Researcher: The target is a FadR/GntR family transcriptional regulator from Pseudomonadota, possibly just one domain of it.

Target sequence: NRGSLSDTVYEALHELITTGAFAENSRLPSENDLALEYKVSRPVLRQALSRLRNEGLVESRQGSGSFVSRRATGSISFG

Starting antibody Fv: VH: EVKLEESGGGLVQPGGSMKLSCVASGIKFYLYIASWVRQSPEKGLEWVAEIETKLDNYATHYAASVKGRFTISRDDSKSSVYLQMNNLRPEDTGIYYCTTEEPLIYSIQYWGQGTSLTVSS VL: DIVLTQSPASLAVSLGQRATISCRASESLLARGHNYLNWFQQRPGQPPKLLIYAASNLFSGVPARFSGSGSGTDFSLNIHPMEEDDTAMYFCQQHYSLPWTFGGGTKLEIK

Computed backbone of the complex, before any changes:
């Protein structure tokens, strides 16, 4: 059940990033705010964020929170 | 491209019923809160009803003026939201917009073109 | 219900000049560092579209000549420079507490 909720949160954040609602290099809401708004526990949220980070869509900046990645978006492959 | 397409409006007498439909494309509809907003010259823009996503157990909320008469529902497999309107009154007259928003934005992101409802004797 | 009062009701602005539209809320829209006030544009014959969310965040695809400011109960939408395509109705909307309410609108025209 936690896995299903984490998948849904992952999909929602992925949608916001890929549609441009959260722009490249912008700051995401805090983990507390995200968990509150999606009505999930912090561990469920962190699992979703971990997936986004592993896929290169989100990056952590120590002391500053999480950001939409600035990776080369003009190429799906290495380029 | 995001497209929300309403249907089902028209002319109806007071006390009558009408069901509006809206089909979404270009977004993963199941991730969005869906709602209806109406517009009339007399009252301007007026939020009518909303239905939450699976994460909030599809909870519904209604404007006081329509509570008990209108029912919002959704079918995520069809990317659709509906508004069943019963016991219609002349003050329900207006253009009805299907709208969607992702919860973290705290604002309507997408609007349909609207469907017209006229409640008149 | 939170009442949003827009002013002016109508405004005519010369091309290239600044247009400023105000929205005042009957109670504070600020919570947890966010102002739950949105701005929408409605051109003649079209549905509204989102310009600004959370008082000052420009929505994707909206030109940089639009900006929002304010906090708490007093908010402004600025358009600079004014262009012909900006002739429209403008609405503020609060997303602080149910029911979600809109301002009465401001009609903006080229002088």
């Amino acid at each position: 059940n936690r896995g299903s909720l984490s998948d849904t949160v992952y999909e929602a954040l992925h949608e916001l990033i890929t549609t441009g609602a959260f722009a490249e290099n912008s700051r995401l809401p805090s983990e507390n705010d995200l968990a509150l708004e999606y009505k999930v526990s912090r561990p469920v949220l962190r699992q979703a964020l971990s997936r986004l980070r592993n896929e290169g869509l989100v990056e952590s900046r120590q002391g500053s929170g999480s950001f939409v990645s600035r990776r080369a978006t003009g190429s799906i492959s290495f380029g | 491209e995001v497209k929300l397409e309403e249907s089902g409006g028209g002319l109806v007498q007071p006390g009558g019923s009408m069901k509006l439909s809206c089909v979404a494309s270009g977004i993963k509809f199941y991730l969005y809160i869906a709602s209806w907003v109406r517009q009339s010259p007399e009252k301007g823009l007026e939020w009518v009803a909303e239905i939450e996503t699976k994460l909030d157990n599809y909870a519904t909320h209604y404007a006081a003026s329509v509570k008990g008469r209108f029912t919002i529902s959704r079918d995520d497999s069809k990317s659709s939201v509906y508004l069943q309107m019963n016991n219609l009154r002349p003050e329900d007259t207006g253009i009805y917009y299907c709208t969607t928003e992702e919860p973290l934005i705290y604002s309507i992101q997408y609007w349909g073109q609207g469907t017209s409802l006229t409640v008149s004797s | 219900d939170i009442v949003l009062t827009q002013s002016p009701a109508s405004l005519a602005v010369s091309l290239g000049q600044r247009a400023t539209i105000s929205c005042r809320a009957s109670e504070s829209l600020l919570a947890r560092g966010h102002n739950y006030l949105n701005w929408f544009q409605q051109r003649p014959g079209q549905p509204p579209k989102l310009l600004i969310y959370a008082a000052s965040n420009l929505f994707s695809g909206v030109p940089a000549r639009f900006s929002g400011s304010g906090s708490g109960t007093d908010f402004s939408l600025n358009i600079h420079p004014m262009e012909e395509d900006d002739t429209a109705m403008y609405f503020c909307q609060q997303h602080y507490s149910l029911p979600w309410t809109f301002g009465g609108g401001t009609k903006l025209e080229i002088k």

Modeller: Every structure and outcome here reflects a computed view of the interface, with nothing measured in a laboratory.

Researcher: Numbering each chain sequentially, what does light H34N in CDR-L1 do?

Modeller: The starting design cannot be placed reliably on the target, so light His34 has no contacts to assign. The mutation is expected to leave affinity about the same. Asn34 finds no lasting partner, and the starting design remains the incumbent.

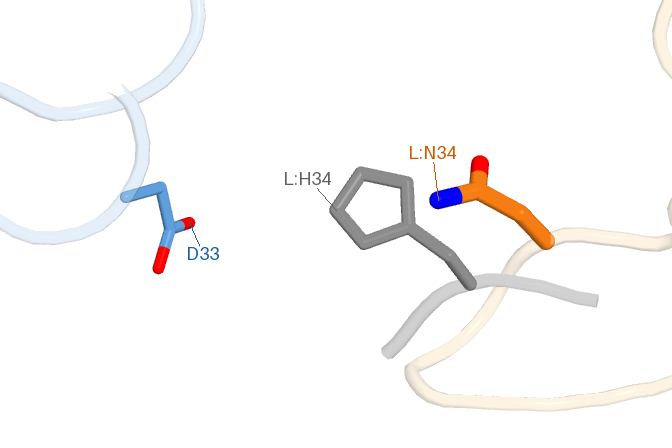
Light H34N near target Asp33, with the old side chain in gray, the new one in orange and target residues in blue. Only one of the repeated predictions is pictured each time, with dashes for its possible hydrogen bonds; a bond that most other predictions lack is treated as absent in the text.

Researcher: What about heavy E102Q/Y106G/S107A, in CDR-H3?

Modeller: The old residues likewise have no dependable contacts. This mutant is expected to enhance affinity greatly and becomes the incumbent. Heavy Gln102 rests against target Leu16, while Gly106 and Ala107 stay unengaged. Shedding a negative charge may suit a surface rich in glutamates, and smaller side chains may let the loop settle, but their contributions cannot be separated.

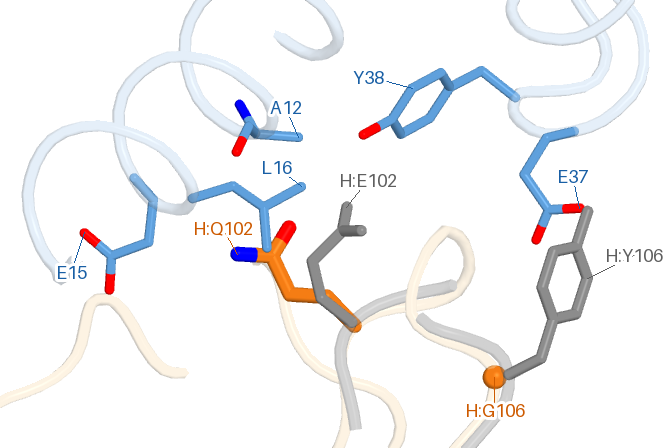
Heavy E102Q and Y106G, with target Ala12, Glu15, Leu16, Glu37 and Tyr38.

Researcher: And heavy E101D with light Y96L, one in each CDR3?

Modeller: Neither old residue holds on to the target. Together the mutations are expected to enhance affinity, so both carry forward. The replacements make no stable contact either, but heavy Ile105 now meets target Ala21, and light Ser60 meets target Gly20. The benefit is probably indirect, through loop positioning.

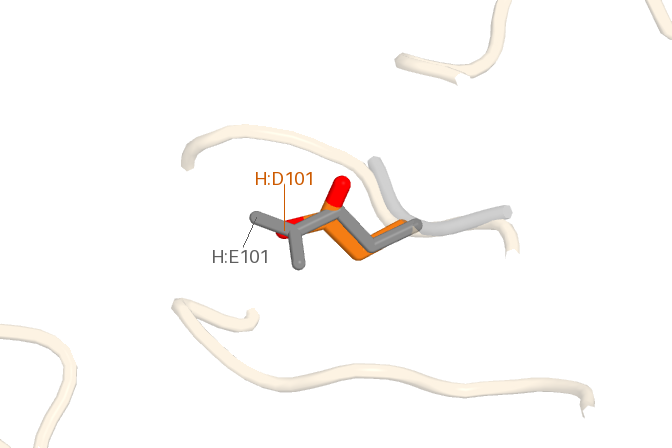
Heavy E101D, with no target residue close enough to draw.

Researcher: Heavy Ile105 lies against target Leu16 and Ala21. How does I105T fare?

Modeller: It is expected to reduce affinity sharply, and the incumbent stays. Thr105 only grazes target Ala21 and Phe22, and a new contact between heavy Leu55 and target Tyr38 does not compensate. This greasy patch seems to need a larger, nonpolar side chain.

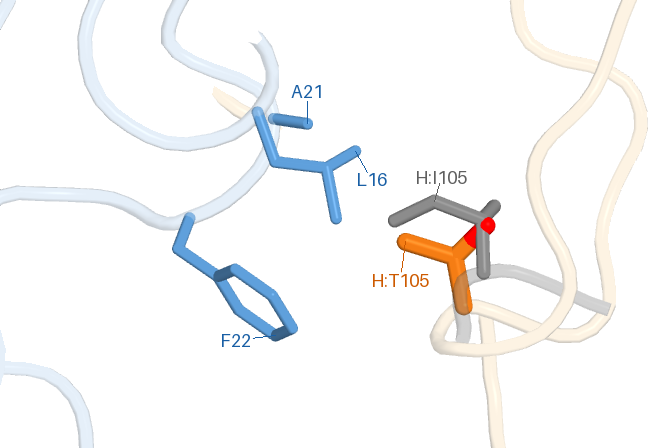
Heavy I105T, with target Leu16, Ala21 and Phe22.

Researcher: What happens with heavy D56S/P103R/I105K?

Modeller: Heavy Asp56, in CDR-H2, forms a salt bridge with target Lys39, Pro103 brushes target Glu37, and Ile105 covers the patch just described. The combination is expected to reduce affinity and is dropped. Ser56 and Lys105 both disengage. Arg103 hydrogen-bonds to the backbone of target Glu37, but brings its positive charge near Lys39. The missing bridge, lost hydrophobic contact and repulsion could each contribute.

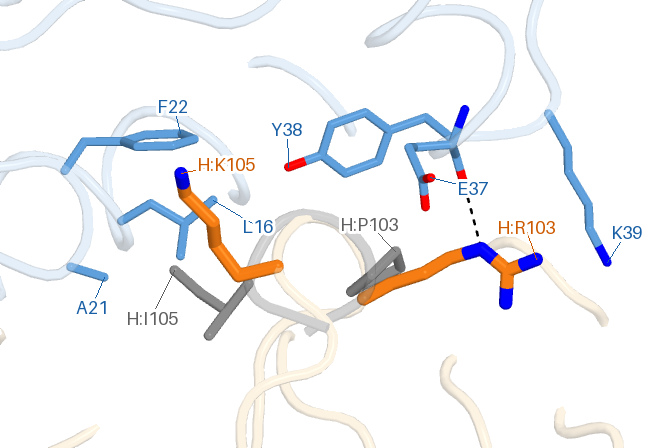
Heavy I105K and P103R, with target Leu16, Ala21, Phe22, Glu37, Tyr38 and Lys39.

Researcher: Heavy Asp101 has no regular partner on the target. What does D101G do?

Modeller: Glycine here is expected to enhance affinity, giving a new incumbent. It makes no direct contact, but heavy Glu52 gains a salt bridge to target Lys39 and heavy Leu55 reaches target Leu5 and Val9, while light Ser60 leaves target Gly20. Extra flexibility or the removal of negative charge may let the antibody seat better.

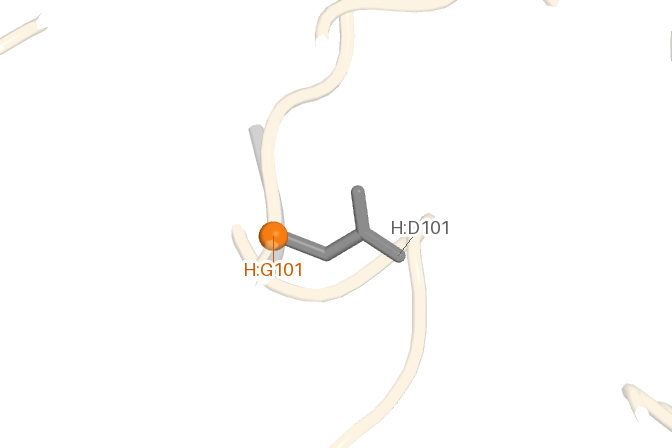
Heavy D101G, with no target residue near enough to show.

Researcher: How about light F59I, in CDR-L2?

Modeller: Light Phe59 leans on target Ala21. Little change in affinity is expected, so the incumbent keeps phenylalanine. Ile59 preserves the contact, suggesting that an aromatic ring is unnecessary. Elsewhere, light Ser60 regains target Gly20 and heavy Leu104 loses target Glu37.

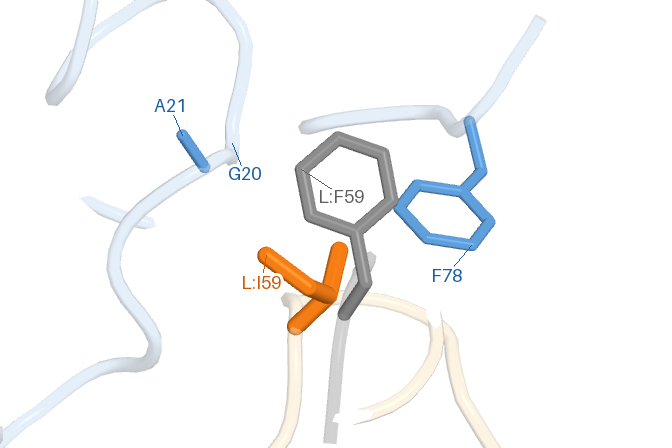
Light F59I, with target Gly20, Ala21 and Phe78.

Researcher: Heavy Pro103 now sits against target Glu37 and Tyr38. What about P103K?

Modeller: That mutation is expected to enhance affinity and joins the incumbent. Lys103 keeps both partners, and heavy Ile105 gains target Phe22. However, the heavy Glu52 salt bridge goes, as does the packing of heavy Tyr30 against target Glu11 and of heavy Leu55 against target Leu5. Lysine may suit acidic Glu37, but no salt bridge appears between them, so the contacts explain the gain only partly.

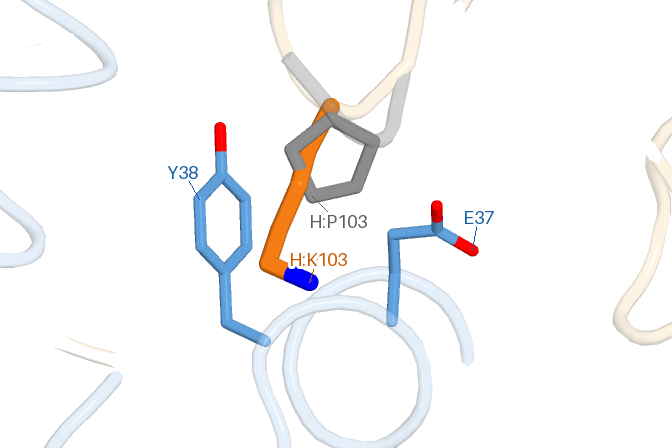
Heavy P103K, with target Glu37 and Tyr38.

Researcher: What does light Y53T do, in the framework?

Modeller: Light Tyr53 touches target Phe22. Affinity is expected to hold roughly steady, and the incumbent is unchanged. Thr53 loses the contact, while heavy Ile105 picks up target Ala21. The tyrosine's contribution appears small or replaceable.

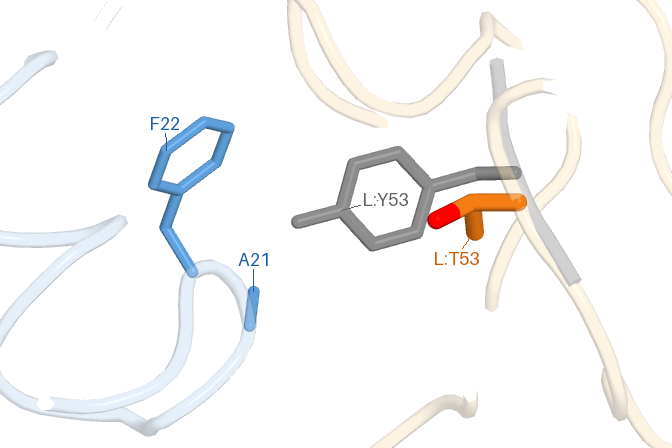
Light Y53T, with target Ala21 and Phe22.

Researcher: And heavy Y32G, in CDR-H1?

Modeller: Heavy Tyr32 lies against target Glu15 and hydrogen-bonds to it. A large reduction in affinity is expected, so tyrosine stays. Gly32 offers neither interaction, and heavy Lys103 loses target Tyr38. Heavy Gln102 gains a hydrogen bond to the backbone of target Ala12, apparently too little to replace a ring and hydroxyl that anchor the loop.

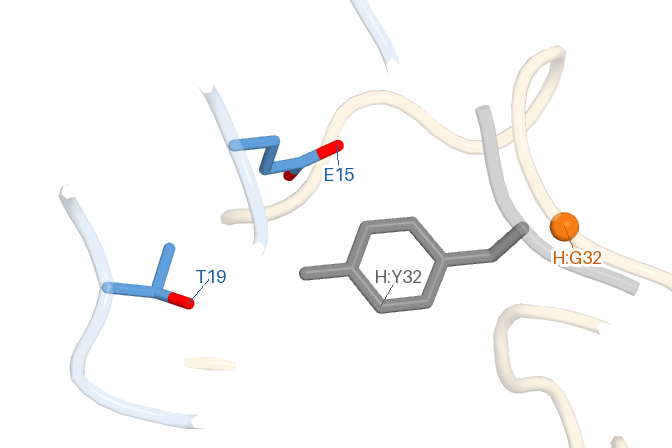
Heavy Y32G, with target Glu15 and Thr19.

Researcher: Nearby, heavy Tyr30 hydrogen-bonds to target Glu11. What comes of Y30F?

Modeller: Removing the hydroxyl is expected to reduce affinity, and the mutation is set aside. Phe30 only skims Glu11. Heavy Lys103 also slips from target Glu37 and Tyr38, and heavy Ile105 from target Leu16, so that hydrogen bond may help position the wider interface.

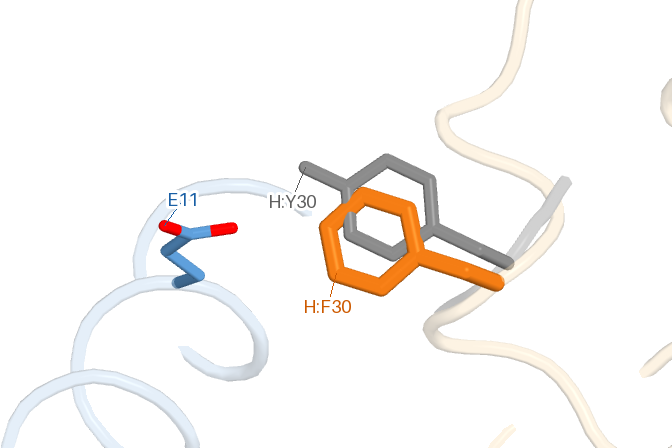
Heavy Y30F, with target Glu11.

Researcher: How does heavy L31F/L55I compare?

Modeller: Heavy Leu31, in CDR-H1, nestles against target Glu11, Ala12 and Glu15, while Leu55, in CDR-H2, spans target Thr8 and Tyr38. The pair is expected to reduce affinity substantially and is not kept. Phe31 retains its partners, but Ile55 keeps only Thr8. The heavy Tyr30 hydrogen bond disappears, and heavy Lys103 and Ile105 lose target Glu37 and Leu16, respectively. Both replacements are hydrophobic, so shape is the likely problem, though either could be responsible.

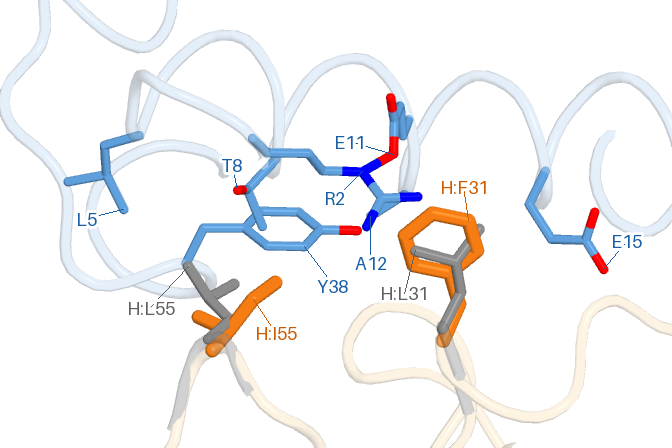
Heavy L31F and L55I, with target residues including Thr8, Glu11, Ala12, Glu15 and Tyr38.

Researcher: What about heavy L55T alone, at that contact with target Thr8 and Tyr38?

Modeller: It is expected to reduce affinity, so leucine remains. Thr55 makes just a glancing contact with Thr8. Heavy Lys103 loses target Tyr38 and heavy Ile105 loses target Leu16, although heavy Gln102 and light His34 gain contacts. Threonine and isoleucine both branch close to the backbone and both miss Tyr38, suggesting that leucine's reach matters.

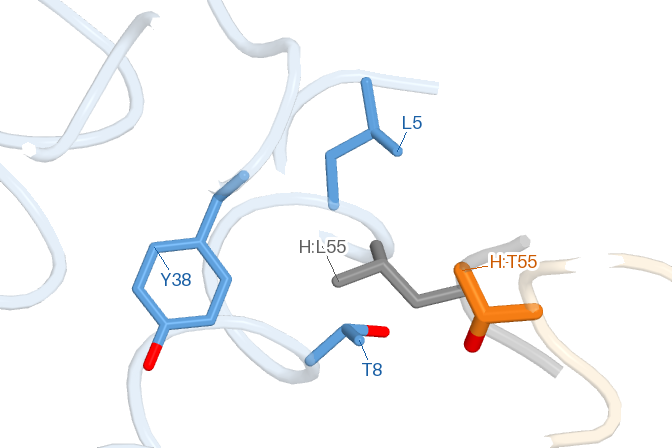
Heavy L55T, with target Leu5, Thr8 and Tyr38.

Researcher: And heavy L104F/I105G with light F59L?

Modeller: Heavy Leu104 sits among target Phe22, Leu34, Glu37 and Tyr38. Heavy Ile105 touches target Leu16 and Phe22, and light Phe59 touches target Ala21. These mutations are expected to reduce affinity, leaving the incumbent in place. Phe104 keeps its partners and adds target Pro29, but Gly105 disengages, light Leu59 loosens, and the heavy Tyr30 hydrogen bond breaks. Losing Ile105 is a plausible cause given the threonine result, and Phe104 cannot be judged separately.

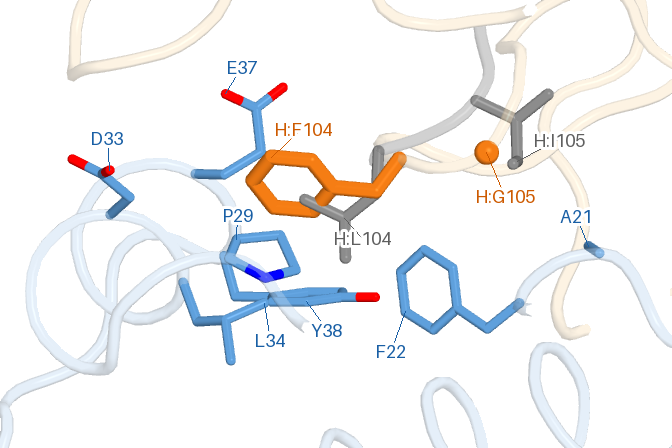
Heavy L104F and I105G, with target residues including Phe22, Pro29, Leu34, Glu37 and Tyr38.

Researcher: What does heavy L31I with light Y53S give?

Modeller: Heavy Leu31 contacts target Glu11, Ala12 and Glu15, and light Tyr53 contacts target Phe22. Reduced affinity is expected, and neither mutation carries forward. Ile31 keeps the same partners, while Ser53 only brushes target Ala21. Contacts even appear elsewhere, including light Arg32 with target Asp33, so the loss has no clear explanation. Since threonine is tolerated at light 53, a poorer fit at heavy 31 is possible but unproven.

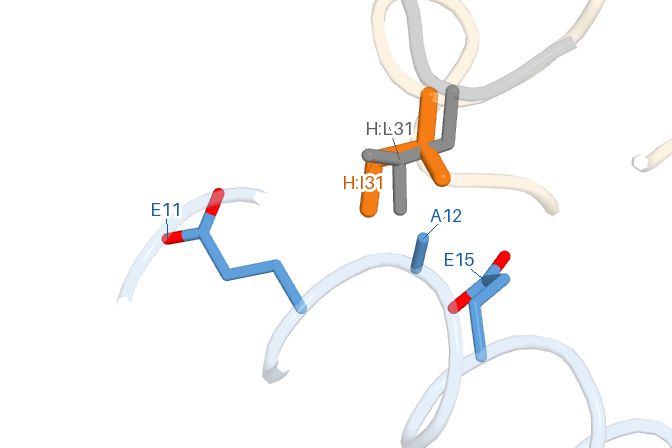
Heavy L31I, with target Glu11, Ala12 and Glu15.

Researcher: How does heavy Y30G/Y32T/K103R fare?

Modeller: The tyrosines hydrogen-bond to target Glu11 and Glu15, and Lys103 rests on target Glu37 and Tyr38. This mutant is expected to reduce affinity severely, so the incumbent stands. Gly30 and Thr32 disengage, heavy Lys28 loses its backbone hydrogen bond to target Glu15, and Arg103 again puts positive charge near target Lys39. Heavy Glu52 regains its salt bridge, but that probably cannot offset losing both tyrosines, each of which matters individually.

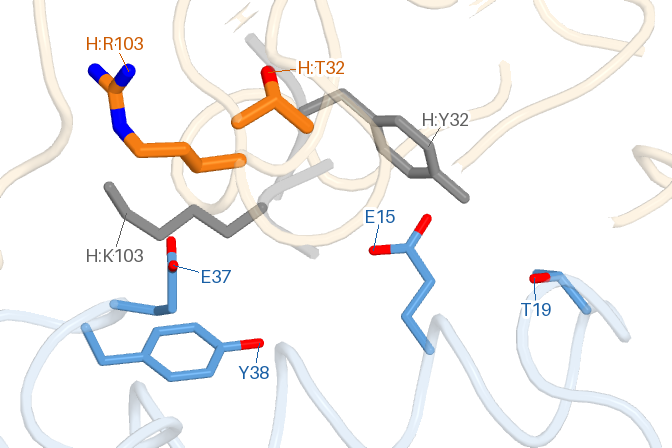
Heavy K103R and Y32T, with target Glu15, Thr19, Glu37 and Tyr38.

Researcher: Which design is best overall?

Modeller: The incumbent carrying heavy E101G/E102Q/P103K/Y106G/S107A and light Y96L. Its interface is confidently modelled, and it is expected to bind far more strongly than the starting design.

Final sequence: VH: EVKLEESGGGLVQPGGSMKLSCVASGIKFYLYIASWVRQSPEKGLEWVAEIETKLDNYATHYAASVKGRFTISRDDSKSSVYLQMNNLRPEDTGIYYCTTGQKLIGAIQYWGQGTSLTVSS VL: DIVLTQSPASLAVSLGQRATISCRASESLLARGHNYLNWFQQRPGQPPKLLIYAASNLFSGVPARFSGSGSGTDFSLNIHPMEEDDTAMYFCQQHLSLPWTFGGGTKLEIK

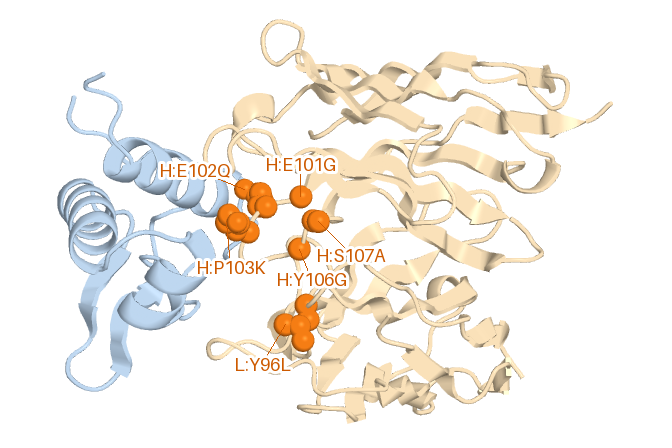
The whole final complex, with the target pale blue, the binder pale orange and side chains that differ from the start as orange spheres.

Researcher: So what does this target want from a binder?

Modeller: The predictions favor tyrosines at heavy 30 and 32, hydrogen-bonding to target Glu11 and Glu15, and leucine at heavy 55, reaching target Thr8 and Tyr38. They also favor a sizeable hydrophobic residue at heavy 105, against target Leu16 and Phe22. In CDR-H3, glycine at 101 and lysine at 103 each help, while Gln102 arrives as part of a favorable group.

Heavy Leu31, Leu104 and Asp56, the last pairing with target Lys39, look worth keeping, though none is changed alone. Light Arg32 and Tyr36 give target Glu37 a salt bridge and a hydrogen bond but are untested, whereas light 53 and 59 tolerate some substitution.

The predictions argue against stripping the CDR-H1 tyrosines, making heavy 105 small or polar, or branching heavy 55 near the backbone. More tentatively, they disfavor arginine at heavy 103, where its charge approaches target Lys39.